Sequence determinants of a modelled antibody interface on a W2 domain-containing protein

The site considered here sets a problem of mixed chemistry. The target is a W2 domain-containing protein from Mortierellaceae, and the sequence shown may be only one domain of it. Its helices present a greasy patch, formed by P44, L45, P87, F88 and W91, surrounded by charges of both signs: K6, K48, R84 and R90 on one hand, D52, D54, E86, E94 and E97 on the other. A binder must cover the patch while placing each of its own charges near an opposite one. The structures and the effects of each sequence change are inferred from a structure prediction model's confidence in the interface; nothing is measured.

Target: MAREIKTRSKLLKRFVTTEKHQRALLGGFERAIVESKTLMQKAPLILKAFYDNDIVDEEVILKWGEKPTKKYVSRESAKDVRTRVEPFLRWLAEAEEDSDEDSDEE

The starting binder is an antibody Fv, with heavy chain HC and light chain LC, each numbered sequentially from its first residue.

Starting design: VH: EVQLQESGPSLVKPSQTLSLTCSVTGDSITDADWNWIRKFPGNKLEYMGYIDAKGRTYYNPSLESRISITRDTSKNQYYLQLNSVTTEDTATYFCARIVEVFNIGYWGQGTTLTVSS VL: QAVVTQESALTTSPGETVTLTCRSSTGAVTKNDGANWVQEKPDHLFTGLIGGTSNRTPGVPARFSGSLIGDKAALTITGAQTEDEAIYFCALRYGRNWVFGGGTKLTVL

A model of the two together, with the target as the first chain:
């Protein structure tokens, strides 16, 4: 899953451009991982792949993490997903210490 | 199976630049975060920094003025450069792959560097 | 500057359960510190056992487990084996940086 996301990242970025699109992608991610124990165990890797390949913005991931909802899966399952990825979400929130790296190297 | 192998000189003179290579097999360096860690005499480990799957870097602030980590994705290698070395840089240098987001899981065999006149 | 503290040495016997601990000078260790446990055997043979507090690296034997106990990270070896004699380092995350402890030498008699 994570390597497939990397391989297809340019295509995904062409169709996943707005915050609404990014939230819908995270919703599809929730549906996929609750159906598979293997994907649930790899949920942090998948979410990191979305971040690393600039498919989903940091701010969108953090907002998604704060509010489990029943839009895509049961609220209990939504909470389970966020619990599984919590250390990664915390890592993202703390990364602001070195924000200079992200801004103007182009 | 992922394997990491460090290579480079075993002896460098003070004020010179150390350059090390990590050769990776069994995985693409664009699929993970790749680290440099060194072990000093006396069992002290120091985290030096990483280059991530997209080529973004982080450096330990204690080394930030002297360190550079780069990669060549076509060779599946990443590199450590440490400028202006002193005898205090004598250590065994390891490359390592992050596994499962936070595990410093796969290590190379290490290469020992001595800084001496 | 953060300091990560471990027991300098512990002794156990084959079949016993032993717990190694990892303390931060900056406060209680939480799961967001990403606690790592790495094993060093002779000739600089490093193996990452645990990261993210309790997540076992693929291929690591199930007798190795990680947890939080009180304010510390802990590595528990349930049913220690003679081949588990090694130096065990913990590492804690501070932002994007890692700080290693001084290592615990485990002797299995």
């Amino acid at each position: 899953m994570a390597r497939e996301i990397k391989t297809r990242s340019k295509l995904l970025k062409r169709f996943v451009t707005t915050e609404k699109h990014q939230r819908a992608l995270l919703g599809g991610f929730e549906r996929a991982i609750v159906e598979s124990k293997t994907l649930m165990q790899k949920a942090p890797l998948i979410l990191k792949a979305f971040y690393d390949n600039d498919i989903v913005d940091e701010e969108v991931i953090l907002k998604w993490g704060e509010k489990p909802t029943k839009k895509y899966v049961s609220r209990e399952s939504a909470k389970d997903v966020r619990t599984r990825v919590e250390p990664f979400l915390r890592w993202l929130a703390e990364a602001e210490e070195d924000s200079d790296e992200d801004s103007d190297e182009e | 199976e992922v394997q990491l192998q460090e290579s480079g000189p075993s002896l460098v003179k003070p004020s010179q630049t150390l350059s090390l290579t990590c050769s990776v097999t069994g995985d693409s360096i664009t699929d993970a975060d790749w680290n440099w860690i060194r072990k000093f005499p006396g069992n002290k480990l120091e985290y030096m920094g990483y280059i991530d799957a997209k080529g973004r870097t982080y450096y330990n602030p204690s080394l930030e003025s002297r360190i550079s980590i780069t990669r060549d994705t076509s060779k599946n290698q990443y590199y450590l450069q440490l400028n202006s070395v002193t005898t205090e840089d004598t250590a065994t240098y390891f490359c390592a792959r992050i596994v499962e987001v936070f595990n410093i899981g796969y290590w190379g065999q290490g290469t020992t560097l001595t800084v001496s006149s | 500057q953060a300091v990560v503290t471990q027991e300098s040495a512990l002794t156990t016997s084959p079949g016993e359960t032993v717990t190694l601990t990892c303390r931060s000078s900056t406060g209680a260790v939480t799961k967001n510190d990403g606690a790592n446990w790495v094993q060093e055997k002779p000739d600089h043979l490093f193996t990452g056992l645990i990261g993210g507090t309790s997540n076992r690296t693929p291929g690591v034997p199930a007798r190795f487990s990680g947890s939080l106990i009180g304010d510390k990270a802990a590595l528990t070896i349930t049913g220690a084996q003679t081949e588990d004699e090694a130096i065990y380092f913990c590492a804690l995350r501070y932002g994007r940086n890692w700080v290693f402890g001084g290592g615990t030498k485990l002797t299995v008699l």

In the starting model, HC V101 and F102 cover the greasy patch, HC D33 pairs with target K48, HC K54 with target D54, and LC K31 with target E86. LC R93 and R96 lie against target W91. Each mutant below is compared with the running best, which at first is this starting design.

The first mutant carries N to D at position 55 of LC, in the second light-chain loop, where the asparagine has no steady contact with the target. Our calculations indicate that this mutation favors complex formation with the target, and the mutant becomes the running best. The new aspartate forms a salt bridge with target R84, a likely reason for the gain, since an acid suits a basic neighbor.

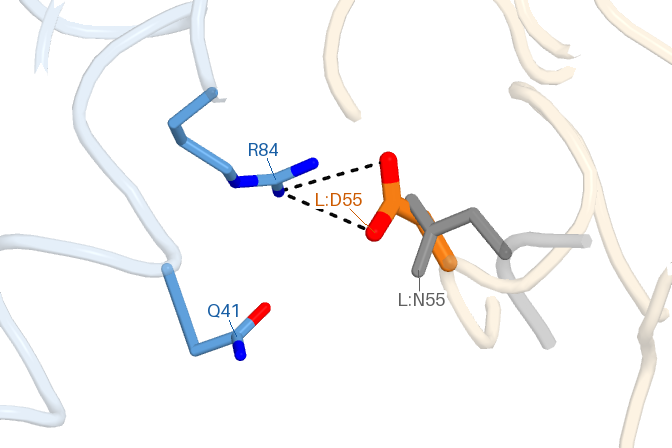
LC N55D beside target Q41 and R84, with the old side chain in gray, the new one in orange and the target's residues in blue. Dashes in these pictures mark polar contacts in a single prediction; the text goes by what most predictions agree on, which may be fewer bonds.

The next mutant combines V to L at position 101 of HC, K to N at position 31 of LC and D to N at position 55 of LC. V101 packs against target P44, L45, K48 and F88; K31 forms a salt bridge with target E86 and a hydrogen bond to the backbone of T83; D55 holds R84. If this combination is tested, it is predicted to come out behind the running best, which is kept. L101 no longer packs on L45, N31 makes only slight contact with P87, and N55 has no steady partner. The loss of two light-chain salt bridges probably contributes, though the three mutations are not separated.

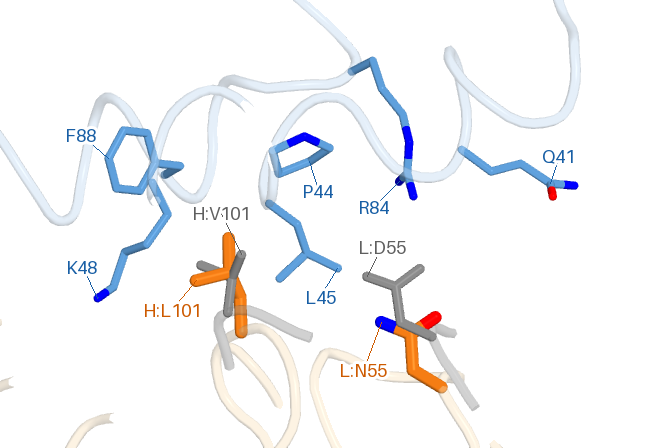
HC V101L and LC D55N, with target residues including P44, L45, K48, R84 and F88.

In the following mutant, D changes to R at position 52 of HC, in the second heavy-chain loop. The aspartate has no steady contact. The predicted effect of this mutation on binding is strongly negative, and the running best is unchanged. R52 lies against target W91 but finds no acidic partner, while HC E100 loses its salt bridge with target K42 and V101 its contact with L45. An unpaired charge may be part of the cost; the contacts do not fully account for its size.

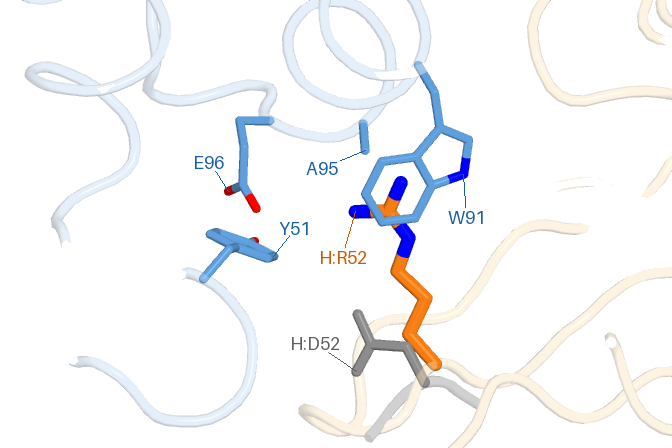
HC D52R near target Y51, W91, A95 and E96.

The mutation N to G at position 32 of LC removes a side chain that makes light contact with target E86, P87 and R90. Our calculations indicate that it disfavors complex formation with the target, so it is not carried forward. The glycine touches E86 and R90 only slightly, and neighboring LC K31 loses its salt bridge with E86 and its hydrogen bond to the T83 backbone. LC D33 gains a salt bridge with R90, evidently without making up the difference. Glycine's flexibility may unsettle the loop that positions K31.

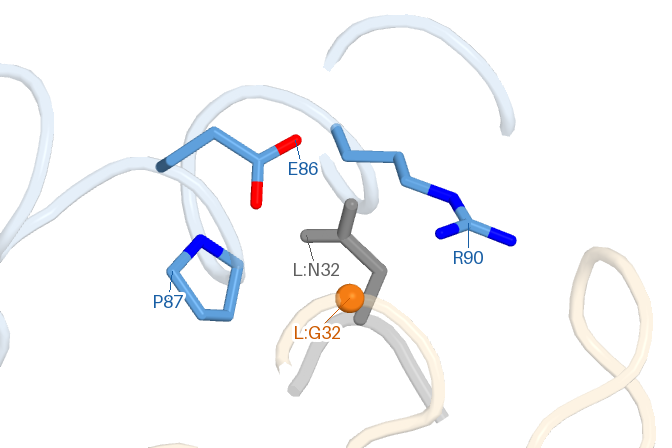
LC N32G facing target E86, P87 and R90.

Four HC mutations come together in the next mutant: D to R at position 52, A to V at position 53, Y to G at position 58 and F to L at position 102. D52 and Y58 have no steady contact, A53 packs on target D52, and F102 covers P87, F88 and W91. If this mutant is tested, it is expected to come out ahead of the running best, and it takes that place. The pose shifts. R52 now pairs with E94, packs on W91 and L92 and hydrogen-bonds to their backbone; V53 keeps the contact with D52, G58 touches nothing steadily, and L102 gives up F88. HC D33 also reaches W91, and HC Y50 hydrogen-bonds to E94. R52 plausibly benefits from its acidic partner, but the same arginine fails alone, so the gain belongs to the set.

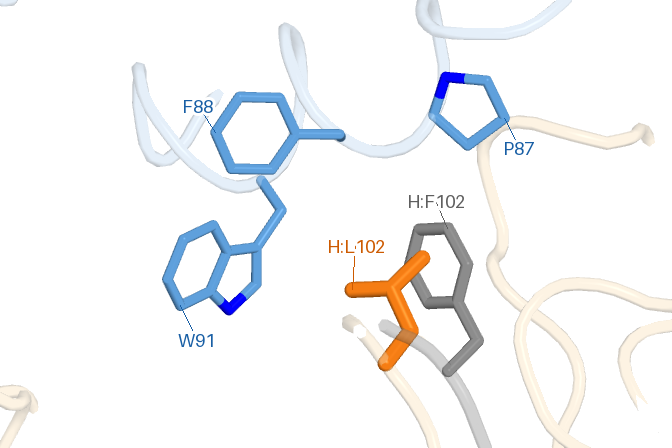
HC F102L over target P87, F88 and W91.

The next mutation is V to T at position 101 of HC, where the valine packs on target P44, L45, K48 and F88. The predicted effect on binding is neutral, and the running best stays as it was. Threonine makes the same four contacts, as might be expected from a side chain of nearly the same size.

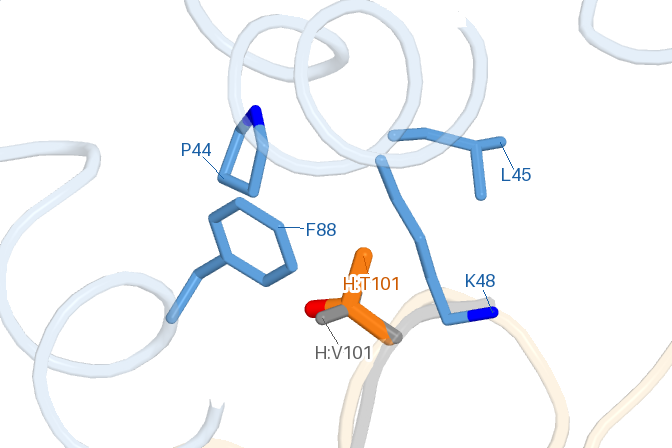
HC V101T against target P44, L45, K48 and F88.

At position 33 of HC, in the first heavy-chain loop, D changes to S. The aspartate forms a salt bridge with target K48 and packs on W91, although it also sits near the like charge of D52. Our calculations indicate that this mutation strongly disfavors complex formation with the target, and it is dropped. The model no longer places the complex reliably, so new contacts cannot be read. Serine has no charge to offer K48, which is the likely reason.

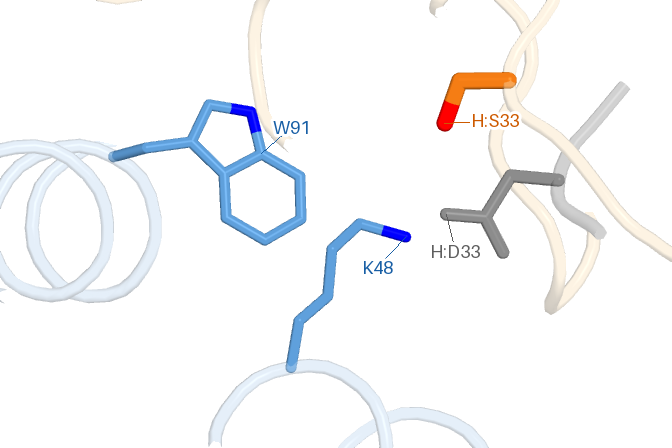
HC D33S near target K48 and W91.

Another mutant joins R to N at position 52 of HC, L to F at position 102 of HC and N to D at position 32 of LC. R52 holds E94 and the backbone of W91 and L92, L102 packs on P87 and W91, and N32 hydrogen-bonds to E86 and packs on R90. If tested, this mutant is predicted to come out far behind the running best, which is retained. N52 makes only slight contact with Y51 and W91. F102 recovers F88, while D32 pairs with R90 but sits close to the like charge of E86. The pose moves, and LC K31 loses its salt bridge with E86. Losing the arginine's contacts may matter most, but the set does not isolate it.

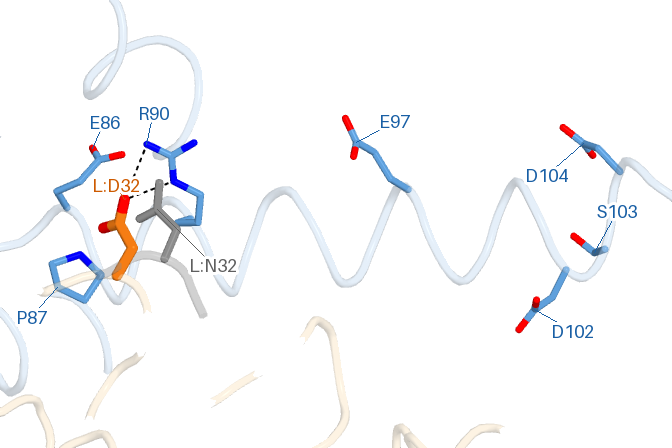
LC N32D, with target residues including E86, P87 and R90.

The next mutant carries V to F at position 53 of HC, D to N at position 33 of LC and R to N at position 96 of LC. V53 packs on target D52, LC D33 lies at the edge of contact with E97, and R96 forms a salt bridge with E94. The predicted effect of the three together is strongly negative, and none is kept. No trustworthy pose remains to show the new contacts. The uncharged N96 cannot pair with E94, a plausible part of the loss.

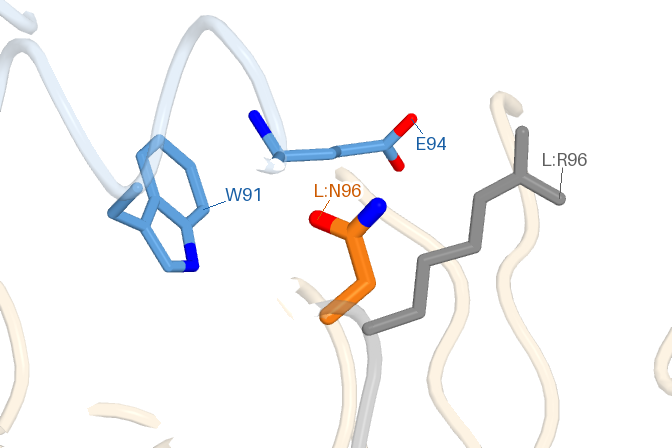
LC R96N laid onto the earlier design's pose, with target W91 and E94.

V to A at position 101 of HC trims the side chain that packs on target P44, L45, K48 and F88. Our calculations indicate that this mutation is neutral toward complex formation with the target, and the running best does not change. Alanine keeps only the contact with P44. The prediction seems tolerant of a smaller side chain here, though the lost contacts alone would not have suggested it.

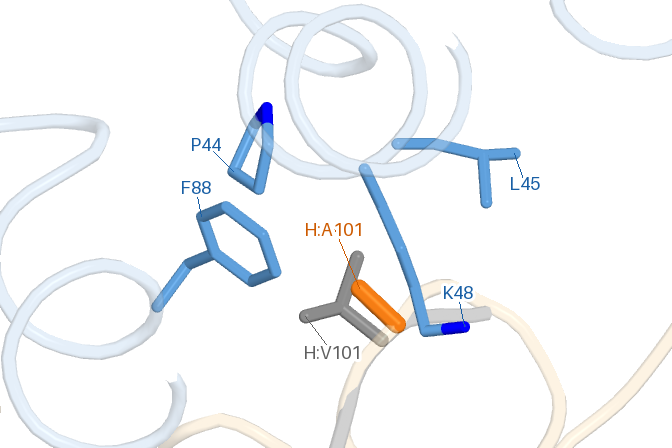
HC V101A beside target P44, L45, K48 and F88.

Three mutations follow together: V to P at position 53 of HC, K to R at position 54 of HC and N to D at position 32 of LC. V53 packs on target D52; K54 forms a salt bridge with D54 and a hydrogen bond to the Y51 backbone; N32 hydrogen-bonds to E86. If this mutant is tested, it should, by prediction, come out far behind the running best, which stands. The pose is too uncertain to interpret. Proline's rigidity in the loop and an acid facing E86 are both possible causes, and the set cannot separate them.

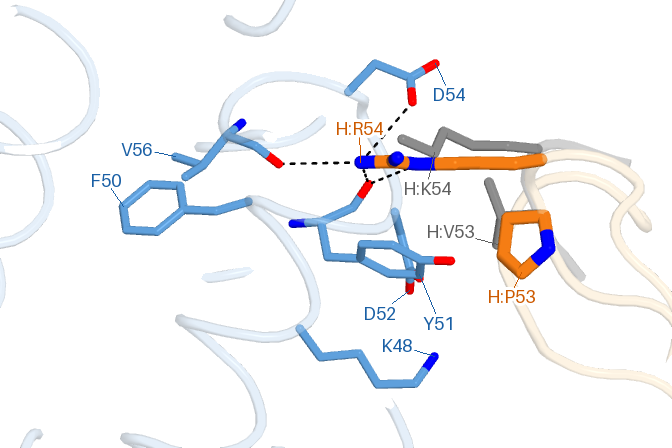
HC V53P and K54R, with target residues including Y51, D52 and D54.

At position 96 of LC, in the third light-chain loop, R changes to Y. The arginine packs on target E94 and forms a salt bridge with it. The predicted effect of this mutation on binding is negative, and the arginine is retained. Tyrosine still packs on E94 but cannot pair with its charge, which probably explains part of the loss. The pose also shifts, and HC D33 comes away from W91.

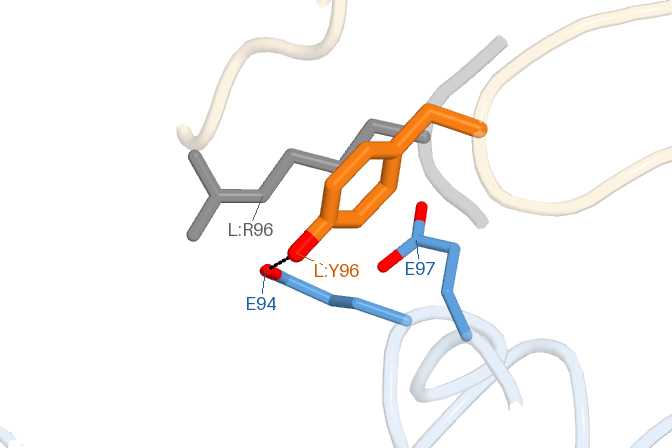
LC R96Y near target E94 and E97.

The next mutant combines E to G at position 100 of HC, V to T at position 101 of HC and D to N at position 33 of LC. E100 forms a salt bridge with target K42, V101 packs on P44, L45, K48 and F88, and LC D33 lies at the edge of contact with E97. Our calculations indicate that the combination favors complex formation with the target, and it becomes the running best. G100 grazes L45 and K48, T101 keeps all four of valine's contacts, and N33 stays near E97. Removing an acid from beside E97 may help. V101T is neutral alone, but the other two mutations are not separated, and the lost salt bridge leaves the gain partly unexplained.

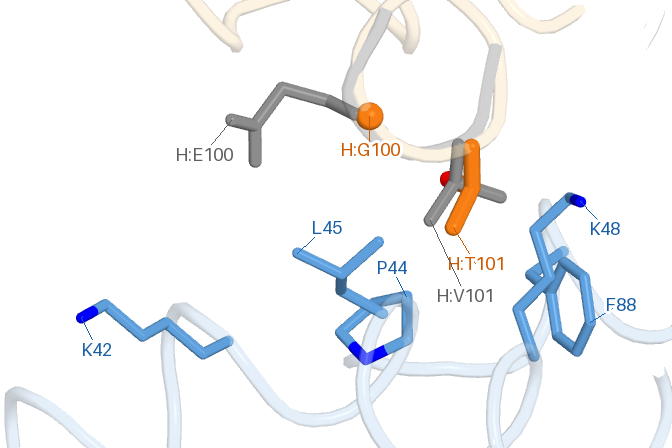
HC E100G and V101T near target K42, P44, L45, K48 and F88.

D to F at position 33 of HC replaces the aspartate that pairs with target K48 and packs on W91. If this mutation is tested, it is expected to come out far behind the running best, which is kept. The model gives no dependable placement for the complex. Phenylalanine could suit W91, but it cannot answer the charge of K48, the probable reason for the loss.

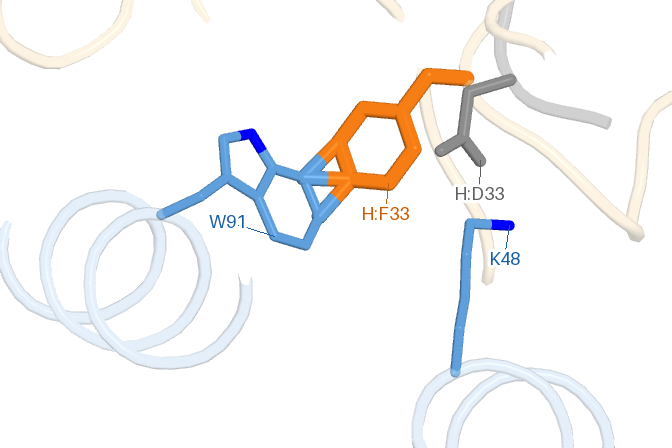
HC D33F near target K48 and W91.

Three HC mutations make up the next mutant: R to G at position 56, T to I at position 101 and L to I at position 102. R56 forms salt bridges with target E58 and E94, T101 packs on P44, L45, K48 and F88, and L102 packs on P87 and W91. The predicted effect of the set on binding is strongly negative, and the running best is unchanged. G56 has no steady contact, I101 adds W91 to its contacts, and I102 loses P87. The pose shifts, and R52 no longer touches L92. The missing charge at position 56 is a likely contributor, not a proven one.

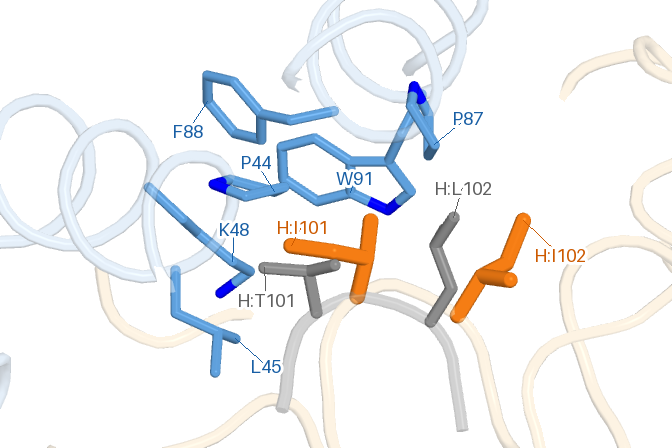
HC T101I and L102I, with target residues including P44, L45, F88 and W91.

In another mutant, R changes to Y at position 52 of HC. In the running best, this arginine packs on target W91 and L92 and hydrogen-bonds to their backbone. Our calculations indicate that the mutation strongly disfavors complex formation with the target, and the arginine stays. The pose cannot be relied on, so tyrosine's contacts are unknown. An aromatic ring evidently does not stand in for the charged, hydrogen-bonding arginine in this prediction.

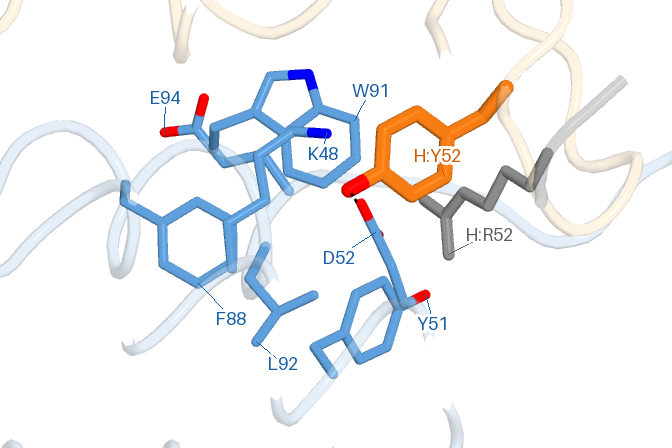
HC R52Y, with target residues including Y51, W91, L92 and E94.

The overall best is therefore the mutant that introduced HC E100G, HC V101T and LC D33N on top of the earlier gains. It is predicted to be far better than the starting design.

Final design: VH: EVQLQESGPSLVKPSQTLSLTCSVTGDSITDADWNWIRKFPGNKLEYMGYIRVKGRTGYNPSLESRISITRDTSKNQYYLQLNSVTTEDTATYFCARIVGTLNIGYWGQGTTLTVSS VL: QAVVTQESALTTSPGETVTLTCRSSTGAVTKNNGANWVQEKPDHLFTGLIGGTSDRTPGVPARFSGSLIGDKAALTITGAQTEDEAIYFCALRYGRNWVFGGGTKLTVL

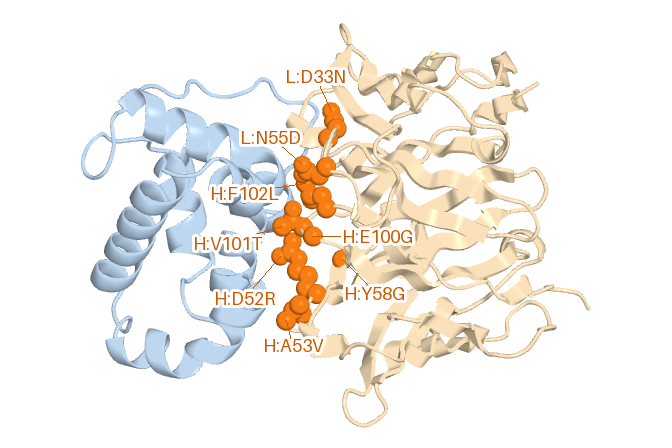
The whole final complex, with the target in pale blue, the binder in pale orange and the side chains that differ from the start as orange spheres.

Taken together, the predictions favor a binder that answers this target's charges one by one around a modest greasy contact. The clearest demand is an acid at HC position 33 for target K48: neither serine nor phenylalanine replaces it. Arginine at HC position 52 suits W91, L92 and nearby E94, but only with the right companions, since it fails when introduced alone into the early design. On LC, position 96 wants a basic side chain for E94, and position 55 an acid for R84. Lysine at LC position 31 serves E86, although its replacement was tried only within a set. LC position 32 favors asparagine: glycine loses, and aspartate appears only in losing combinations. Over the greasy patch, HC position 101 accepts valine, threonine or alanine, whereas leucine and isoleucine occur only in sets that lose. Leucine at HC position 102 belongs to the best design, but its own contribution is unresolved. The predictions also favor keeping valine at HC position 53, lysine at 54 and arginine at 56, with less certainty, because their replacements were always grouped. What to avoid is an acid set against E86, a neutral side chain where K48 or E94 needs a partner, and the assumption that a mutation will behave alike in every background.